# Binder design against a Burkholderiales universal stress protein

The target was a universal stress protein from Burkholderiales, or possibly one domain of it.

Target sequence: MFEHILVPIDGSSTARQAIDKTLVIAEKFKSTVTLIYVIDPYAFTGVGTDFSYGQAEYLSAATAEAEGAISAATRIFEEHAIPVKGSVVEGPTVYRSILDTAEAINADLVIMGSHGRRGLEKLVLGSVTAQVLSHAHLSVLVVRD

The site comprised a strand near the target's C-terminus, the helices beside it and the N-terminal residues. The starting 63-residue minibinder paired its fourth strand with that strand and laid its helix alongside.

Starting binder: EEEEEEEEEEIEGVTIIFYPDYLKIPLSDDDYLMAKLDDDDPYFKGLLEELVAAAKALKEAAQ

Predicted starting complex, target first:
């Protein structure tokens, strides 16, 4: 029984598709939903100042974007009366942060996007999704964007 | 090139493709459910039933 669903959100167009599939599953199985937005603190490459004012500005903007995405998704689940909570986390290894969160909440299912390109007739998994699939010990629903 | 045999089974109208280390359940379009095969997991049969139920719910919602 899928009691706890983890939905990683990365600000891509896949997020809405993943939310829609999560709604179906959560309503059917009466699941609780946890949303996370993982920020890679090392994605900023301006290391010359070390301080990192560039780093702080990057993290501030990324955090604001993440909080907005989490808030919008949370509202959708709340409108469907699905128990939901969301958070923004920093993790230098995104797939590891996803899997560590899944373990911490005892999740039964991860729902995430594939980053495929429809027009190319070929499904190319994003590196995060591929790493999650390679290391997961729970079910994963992969949603095409 | 190794054995690339994949086995298809159908349970309650849901197609399941078994690979050596995982199973895949194709859904509408290019969406799919995937789970690792763990022969040592005593709950694997119950997991398969739950995956089929989830696939059916998603298929019904896509109509």
């Amino acid at each position: 029984m899928f009691e706890h669903i983890l939905v990683p959100i990365d600000g891509s167009s896949t997020a809405r598709q993943a939310i829609d599939k999560t709604l179906v599953i959560a309503e059917k199985f009466k699941s609780t939903v946890t949303l996370i937005y993982v920020i890679d603190p090392y994605a900023f490459t301006g290391v010359g100042t070390d301080f990192s004012y560039g780093q702080a500005e990057y993290l501030s903007a990324a955090t604001a974007e993440a909080e907005g995405a989490i808030s919008a998704a949370t509202r959708i689940f709340e409108e469907h009366a699905i128990p939901v909570k969301g958070s923004v986390v920093e993790g230098p290894t995104v797939y590891r942060s996803i899997l560590d969160t899944a373990e911490a909440i005892n999740a039964d299912l991860v729902i995430m996007g594939s980053h495929g390109r429809r027009g190319l007739e070929k499904l190319v998994l994003g590196s995060v999704t591929a790493q999650v699939l390679s290391h997961a010990h729970l079910s994963v629903l992969v949603v095409r964007d | 090139e190794e054995e690339e045999e994949e086995e298809e089974e159908e349970i309650e109208g849901v197609t399941i493709i078994f690979y050596p280390d995982y199973l895949k359940i194709p859904l509408s379009d290019d969406d799919y459910l995937m789970a690792k095969l763990d022969d040592d997991d005593p709950y694997f049969k119950g997991l398969l039933e739950e995956l089929v139920a989830a696939a059916k719910a998603l298929k019904e919602a896509a109509q």

All structures and binding outcomes here came from computer prediction, and none was measured. Each trial applied one or more swaps to the template, meaning the best binder so far.

## Trial 1: A35L

Binder Ala35, in the pairing strand, rested against target Ser139. Computed against the template, A35L was negative for binding. No reliable pose emerged, so new contacts could not be read; leucine may have been too bulky here.

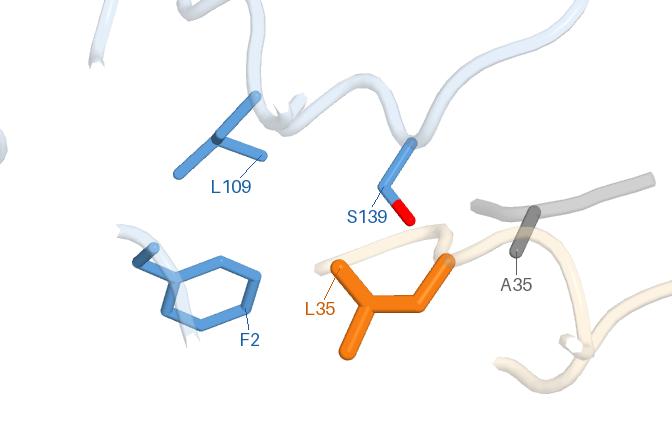
A35L near target Phe2, Leu109 and Ser139, with the old side chain gray, the new one orange and target residues blue. Each close-up shows one of several predicted models, with close polar atoms joined by dashes; some don't hold up in repeat predictions, and the text doesn't count them.

## Trial 2: E50D

Glu50, on the binder's helix, touched target Met1 and Phe2. Bearing E50D, the binder was predicted to bind more strongly, and it became the template. Asp50 stayed against Phe2 and hydrogen-bonded to the Met1 backbone, suggesting that the shorter acid better suited the target's N-terminus.

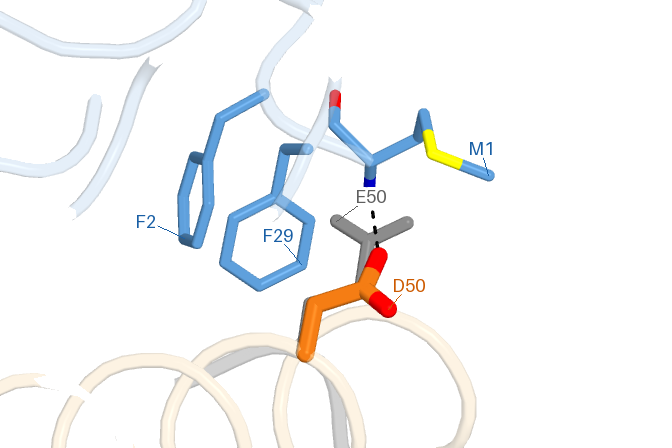
E50D near target Met1, Phe2 and Phe29.

## Trial 3: D31E

Binder Asp31 formed a salt bridge with target Lys21, touched Val143 and hydrogen-bonded to the Arg144 backbone. With D31E, the modelled binder engaged the target more readily, and the swap was kept. Glu31 retained all three interactions and also packed against Arg144, perhaps through its extra reach. Binder Lys36 gained contact with target His137, while binder Ala57 left target Lys28.

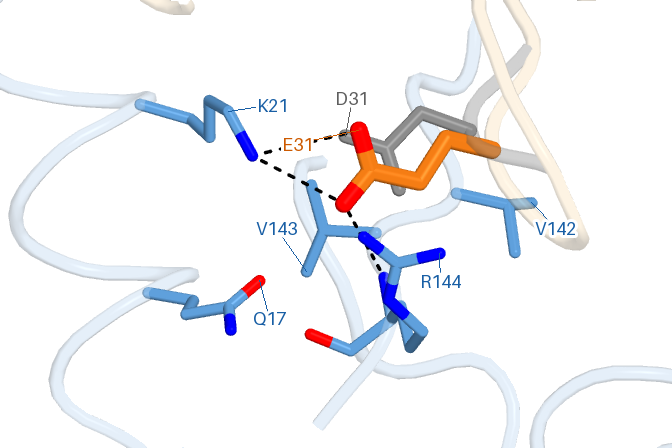
D31E near target Gln17, Lys21, Val142, Val143 and Arg144.

## Trial 4: M34W, D50Y, L51W, A54M

Binder Met34 touched target Leu133 and paired with the Val140 backbone. On the binder's helix, Asp50, Leu51 and Ala54 together covered target Met1, Phe2 and Phe29. The variant was expected to bind less avidly than the template and was dropped.

Trp34 added target Ala136, Trp51 hydrogen-bonded to Ser139 and Met54 added Phe2 and Ile25. However, the hydrogen bond to Met1 disappeared, as did the contacts of binder Ala35 and Lys36. Four larger side chains may have crowded the interface, though none could be blamed individually.

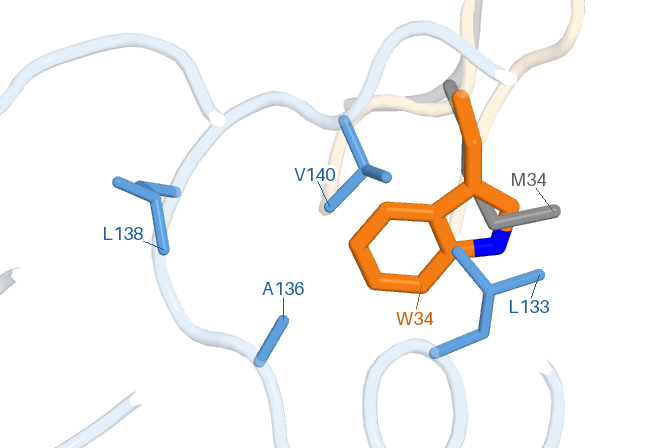
M34W near target Leu133, Ala136, Leu138 and Val140.

## Trial 5: D30N, L33F, M34F, A62L

Binder Asp30 only grazed the target by now, Leu33 and Met34 touched target Leu141 and Leu133 respectively, and Ala62 had no stable partner. The computed effect on binding was positive, and all four swaps entered the template.

The pose shifted. Asn30 formed a backbone hydrogen bond with target Arg144, Phe33 lay against Ser139, Phe34 spanned Leu133 and Val142, and Leu62 reached Lys21 and Ile25. Binder Tyr22 and Tyr32 picked up target Leu133 and Leu123, while Glu31 lost Val143 and Arg144. Longer strand pairing and added hydrophobic packing plausibly helped, but the credit belonged to the group.

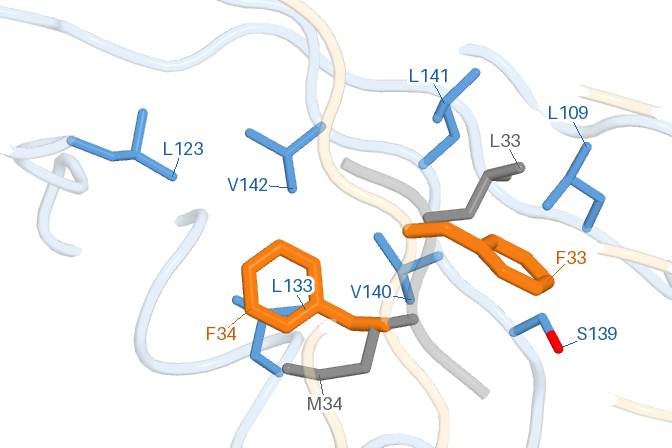
M34F and L33F near target Leu109, Leu123, Leu133 and Ser139 through Val142.

## Trial 6: L27N, E31L, F34K, A61F

Binder Leu27 brushed target Leu141, Glu31 bridged to Lys21, Phe34 covered Leu133 and Val142, and Ala61 touched Lys28 and Phe29. Bearing these swaps, the binder was predicted to bind far less strongly, and they were discarded. No dependable pose was found. Placing lysine on a hydrophobic patch was one plausible cause, though the other swaps could have contributed.

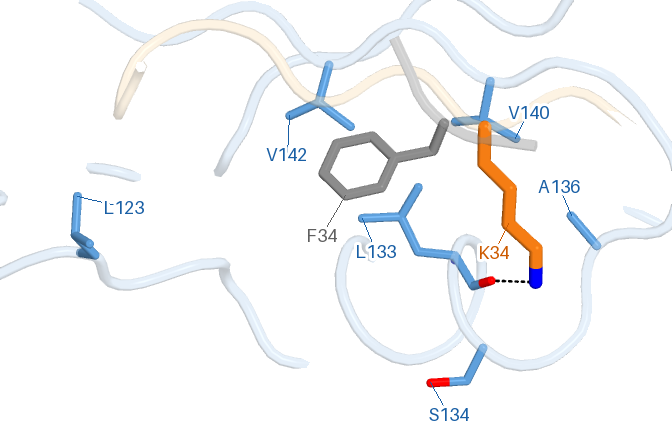
F34K near target Leu123, Leu133, Ser134, Ala136, Val140 and Val142.

## Trial 7: Y32F

Binder Tyr32 lay against target Leu123 and paired with the Val142 backbone. With Y32F, the modelled binder engaged the target about as before, so the template stood. Phe32 kept both interactions and touched Arg144, to which binder Asp29 gained a hydrogen bond. The hydroxyl appeared dispensable.

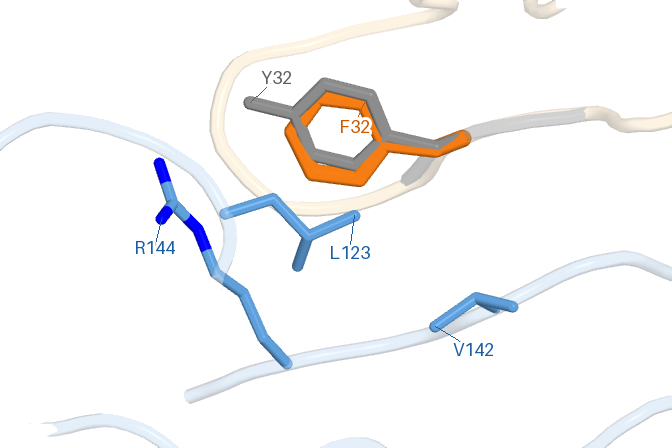
Y32F near target Leu123, Val142 and Arg144.

## Trial 8: Y22L, K36P

Binder Tyr22 touched target Leu133, and Lys36 hydrogen-bonded to the backbone of target Ser134. The variant was expected to bind more avidly and became the template. Leu22 hardly reached Leu133, but Pro36 settled against target His137 and Leu138. Binder Ala35 regained target Ser139, and Leu62 added Val24. Proline's rigid ring may have fitted this target loop well, although the swaps were not tested separately.

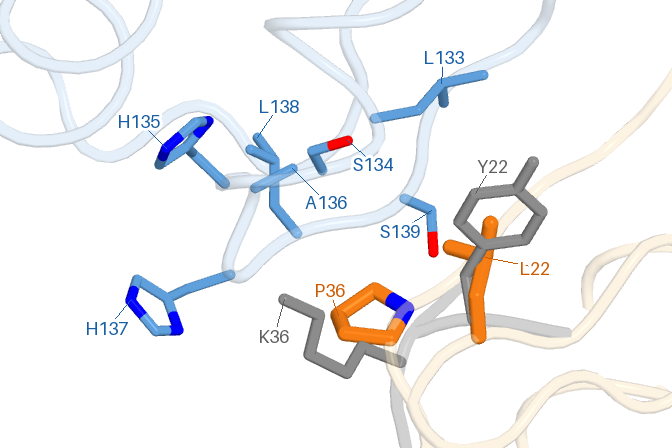
K36P and Y22L near target Leu133 through Ser139.

## Trial 9: K24E

Binder Lys24, in the third strand, only skimmed target Leu123. Computed against the template, K24E was flat for binding and was not kept. Glu24 had no lasting target contact, which probably explained why reversing the charge mattered little.

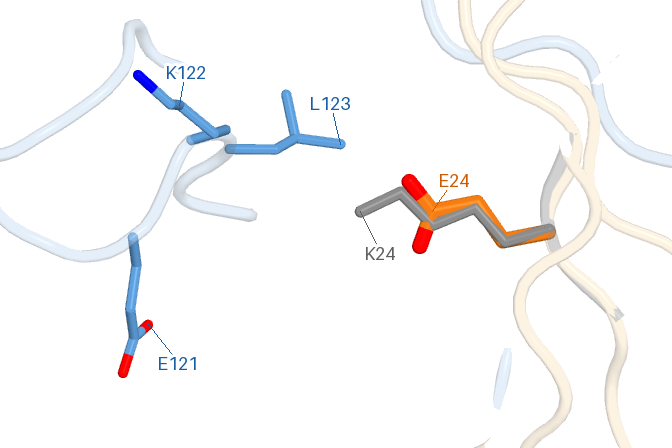
K24E near target Glu121, Lys122 and Leu123.

## Trial 10: E31V, D39R

Binder Glu31 held its salt bridge to target Lys21, while Asp39 sat in a loop without a regular partner. Bearing both swaps, the binder had about the same predicted strength, and the template stayed. Val31 packed against target Lys21 and Leu141, binder Phe33 also reached Leu141, and Arg39 remained unengaged. Hydrophobic packing may have compensated for the lost salt bridge.

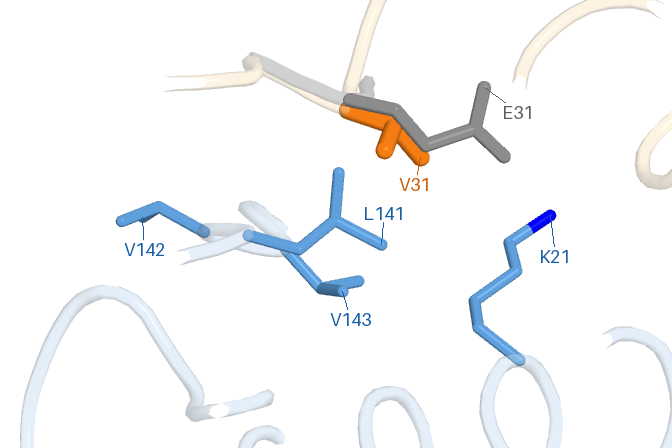
E31V near target Lys21, Leu141, Val142 and Val143.

## Trial 11: L47K

Leu47, on the binder's helix, made no consistent target contact. With L47K, predicted binding was essentially as before, and the swap was left out. Lys47 found no partner either, as expected of a position outside the interface.

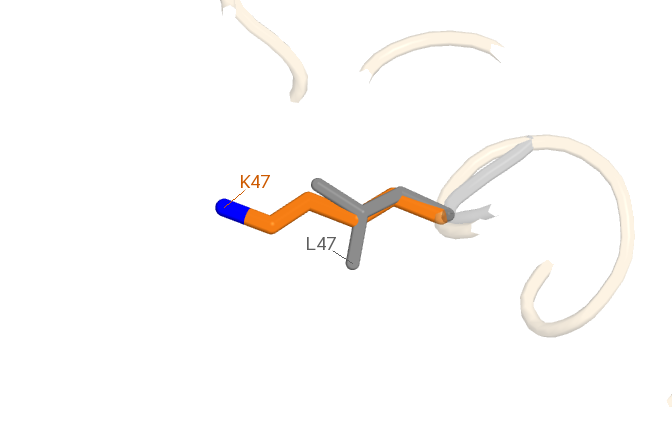
L47K, with no target residue close enough to draw.

## Trial 12: E31V, F33L, P36L, A54Y

Binder Glu31 met target Lys21, Phe33 met Ser139, Pro36 met His137 and Leu138, and Ala54 met Phe2. The variant was expected to bind far less avidly and was set aside.

Val31 and Leu33 both reached target Leu141, Tyr54 stayed on Phe2, and Leu36 moved to Ser134, His135 and Ala136. Binder Tyr32, Ala35 and Leu62 each lost a contact. Since E31V had been tolerated in trial 10, suspicion fell on the other swaps, including the removal of proline.

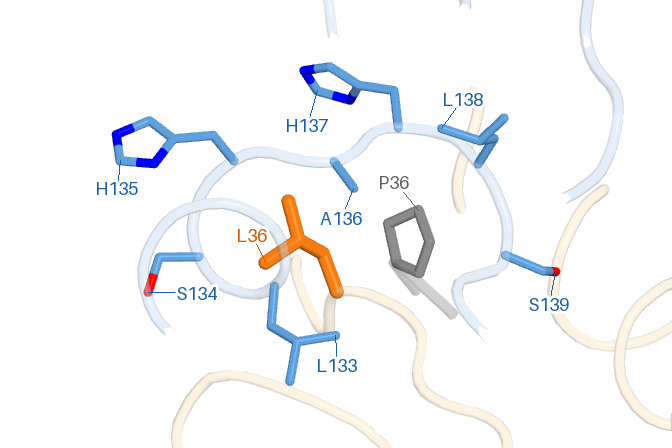
P36L near target Leu133 through Ser139.

## Trial 13: L51I, A57V

Binder Leu51 grazed target Ser139, and Ala57 touched Met1 and Phe29. The computed effect on binding was flat, leaving the template unchanged. Ile51 made no stable contact, and Val57 kept only Phe29. Binder Ala54 moved from target Phe2 to Met1, and Ala35 lost Ser139. The helix seemed able to absorb these modest changes.

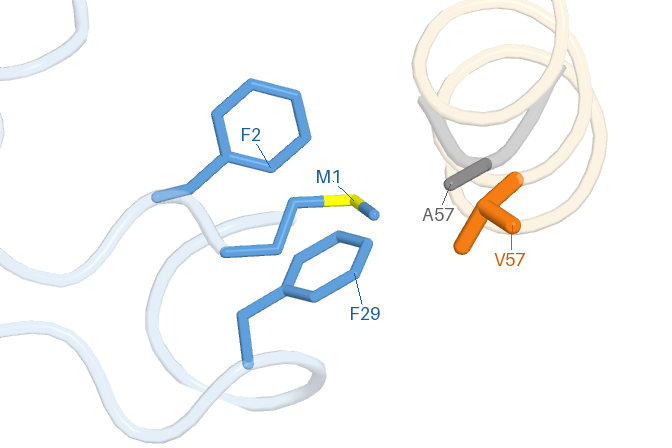
A57V near target Met1, Phe2 and Phe29.

## Trial 14: P36V

Binder Pro36 rested against target His137 and Leu138. Bearing P36V, the binder was predicted to bind far less strongly, so proline stayed. Val36 kept only His137. Binder Phe33 gained target Phe2, but Ala35, Ala61 and Leu62 lost Ser139, Phe29 and Val24 respectively. This lone swap showed that proline mattered in the model, perhaps by fixing the strand in a shape that also seated the helix.

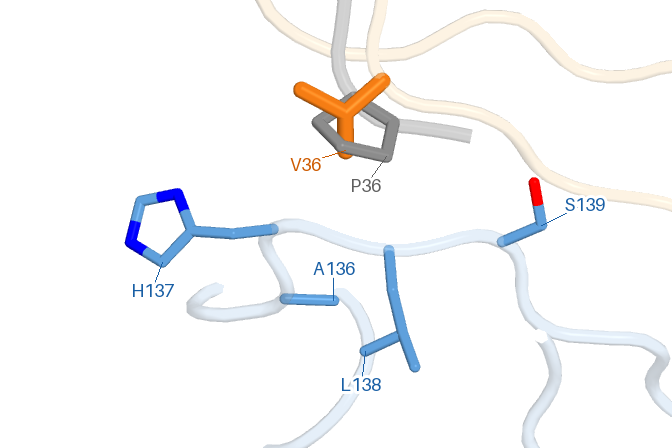
P36V near target Ala136, His137, Leu138 and Ser139.

## Trial 15: Y32F

Y32F was tried again on the newer template, where binder Tyr32 touched target Leu123 and Arg144 and paired with Val142. The modelled binder again engaged the target about as before, and tyrosine was retained. Phe32 preserved those contacts, and binder Asp29 again bonded to target Arg144. Either aromatic ring seemed to serve.

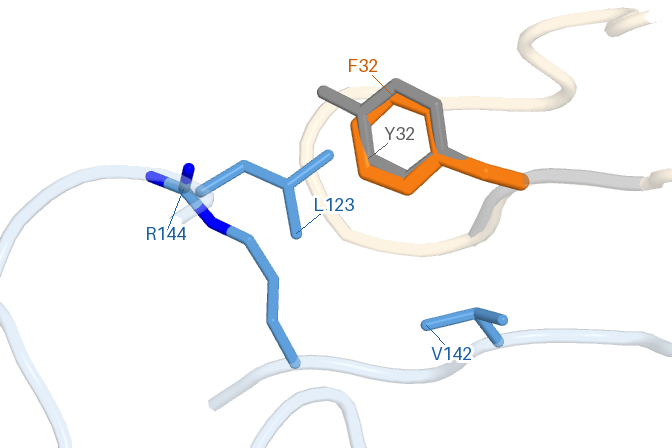
Y32F near target Leu123, Val142 and Arg144.

## Trial 16: E31K, F33Y

Binder Glu31 was salt-bridged to target Lys21, and Phe33 lay against Ser139. The variant was expected to bind far less avidly and was rejected. Lys31 put a positive charge beside Lys21, while Tyr33 hydrogen-bonded to Ser139 and binder Ala35 lost that residue. Charge repulsion was the likeliest cause, although a cost from the added hydroxyl could not be excluded.

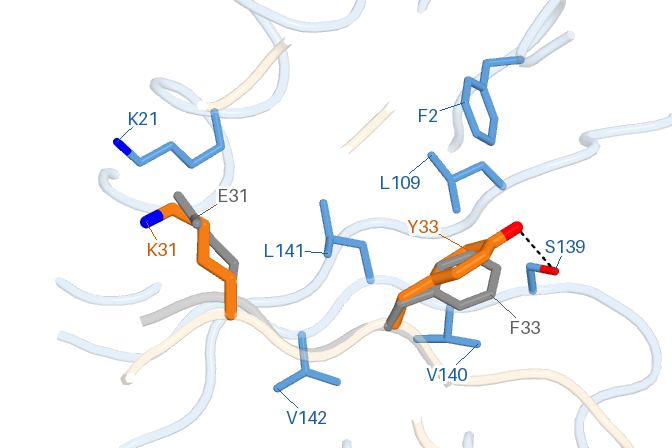
F33Y and E31K near target Phe2, Lys21, Leu109 and Ser139 through Val142.

## The final design and what the target favored

The best design came from trial 8 and carried Y22L, D30N, D31E, L33F, M34F, K36P, E50D and A62L. Its predicted binding was far better than the starting binder's, with a confidently modelled interface.

Final binder: EEEEEEEEEEIEGVTIIFYPDLLKIPLSDNEYFFAPLDDDDPYFKGLLEDLVAAAKALKEALQ

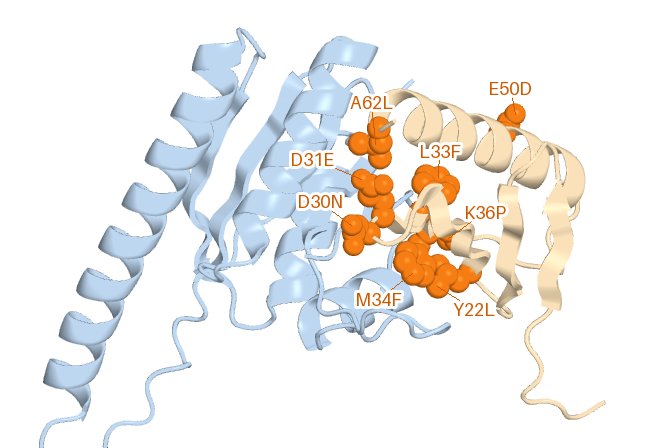
The final complex, with the target pale blue, the binder pale orange and side chains that differ from the start as orange spheres.

The predictions favored a binder strand whose positions 30, 32 and 34 paired with the backbones of target Arg144, Val142 and Val140. Along it, they favored an aromatic ring at 32 against target Leu123, alanine at 35 against Ser139 and, most clearly, proline at 36 against His137 and Leu138. Phenylalanines at 33 and 34, the latter covering target Leu133 and Val142, succeeded as part of a group. Position 31, facing target Lys21, suited glutamate and tolerated valine.

On the binder's helix, the preferred design had alanines at 54, 57 and 61 and leucines at 58 and 62, together covering the target's N-terminus and its helix from Lys21 to Phe29. Aspartate at 50 helped early, though it was not among the final contacts.

The predictions argued against leucine at 35 and against replacing Pro36. On weaker evidence from combined swaps, they also disfavored lysine at 31 or 34 and adding several bulky residues along the helix.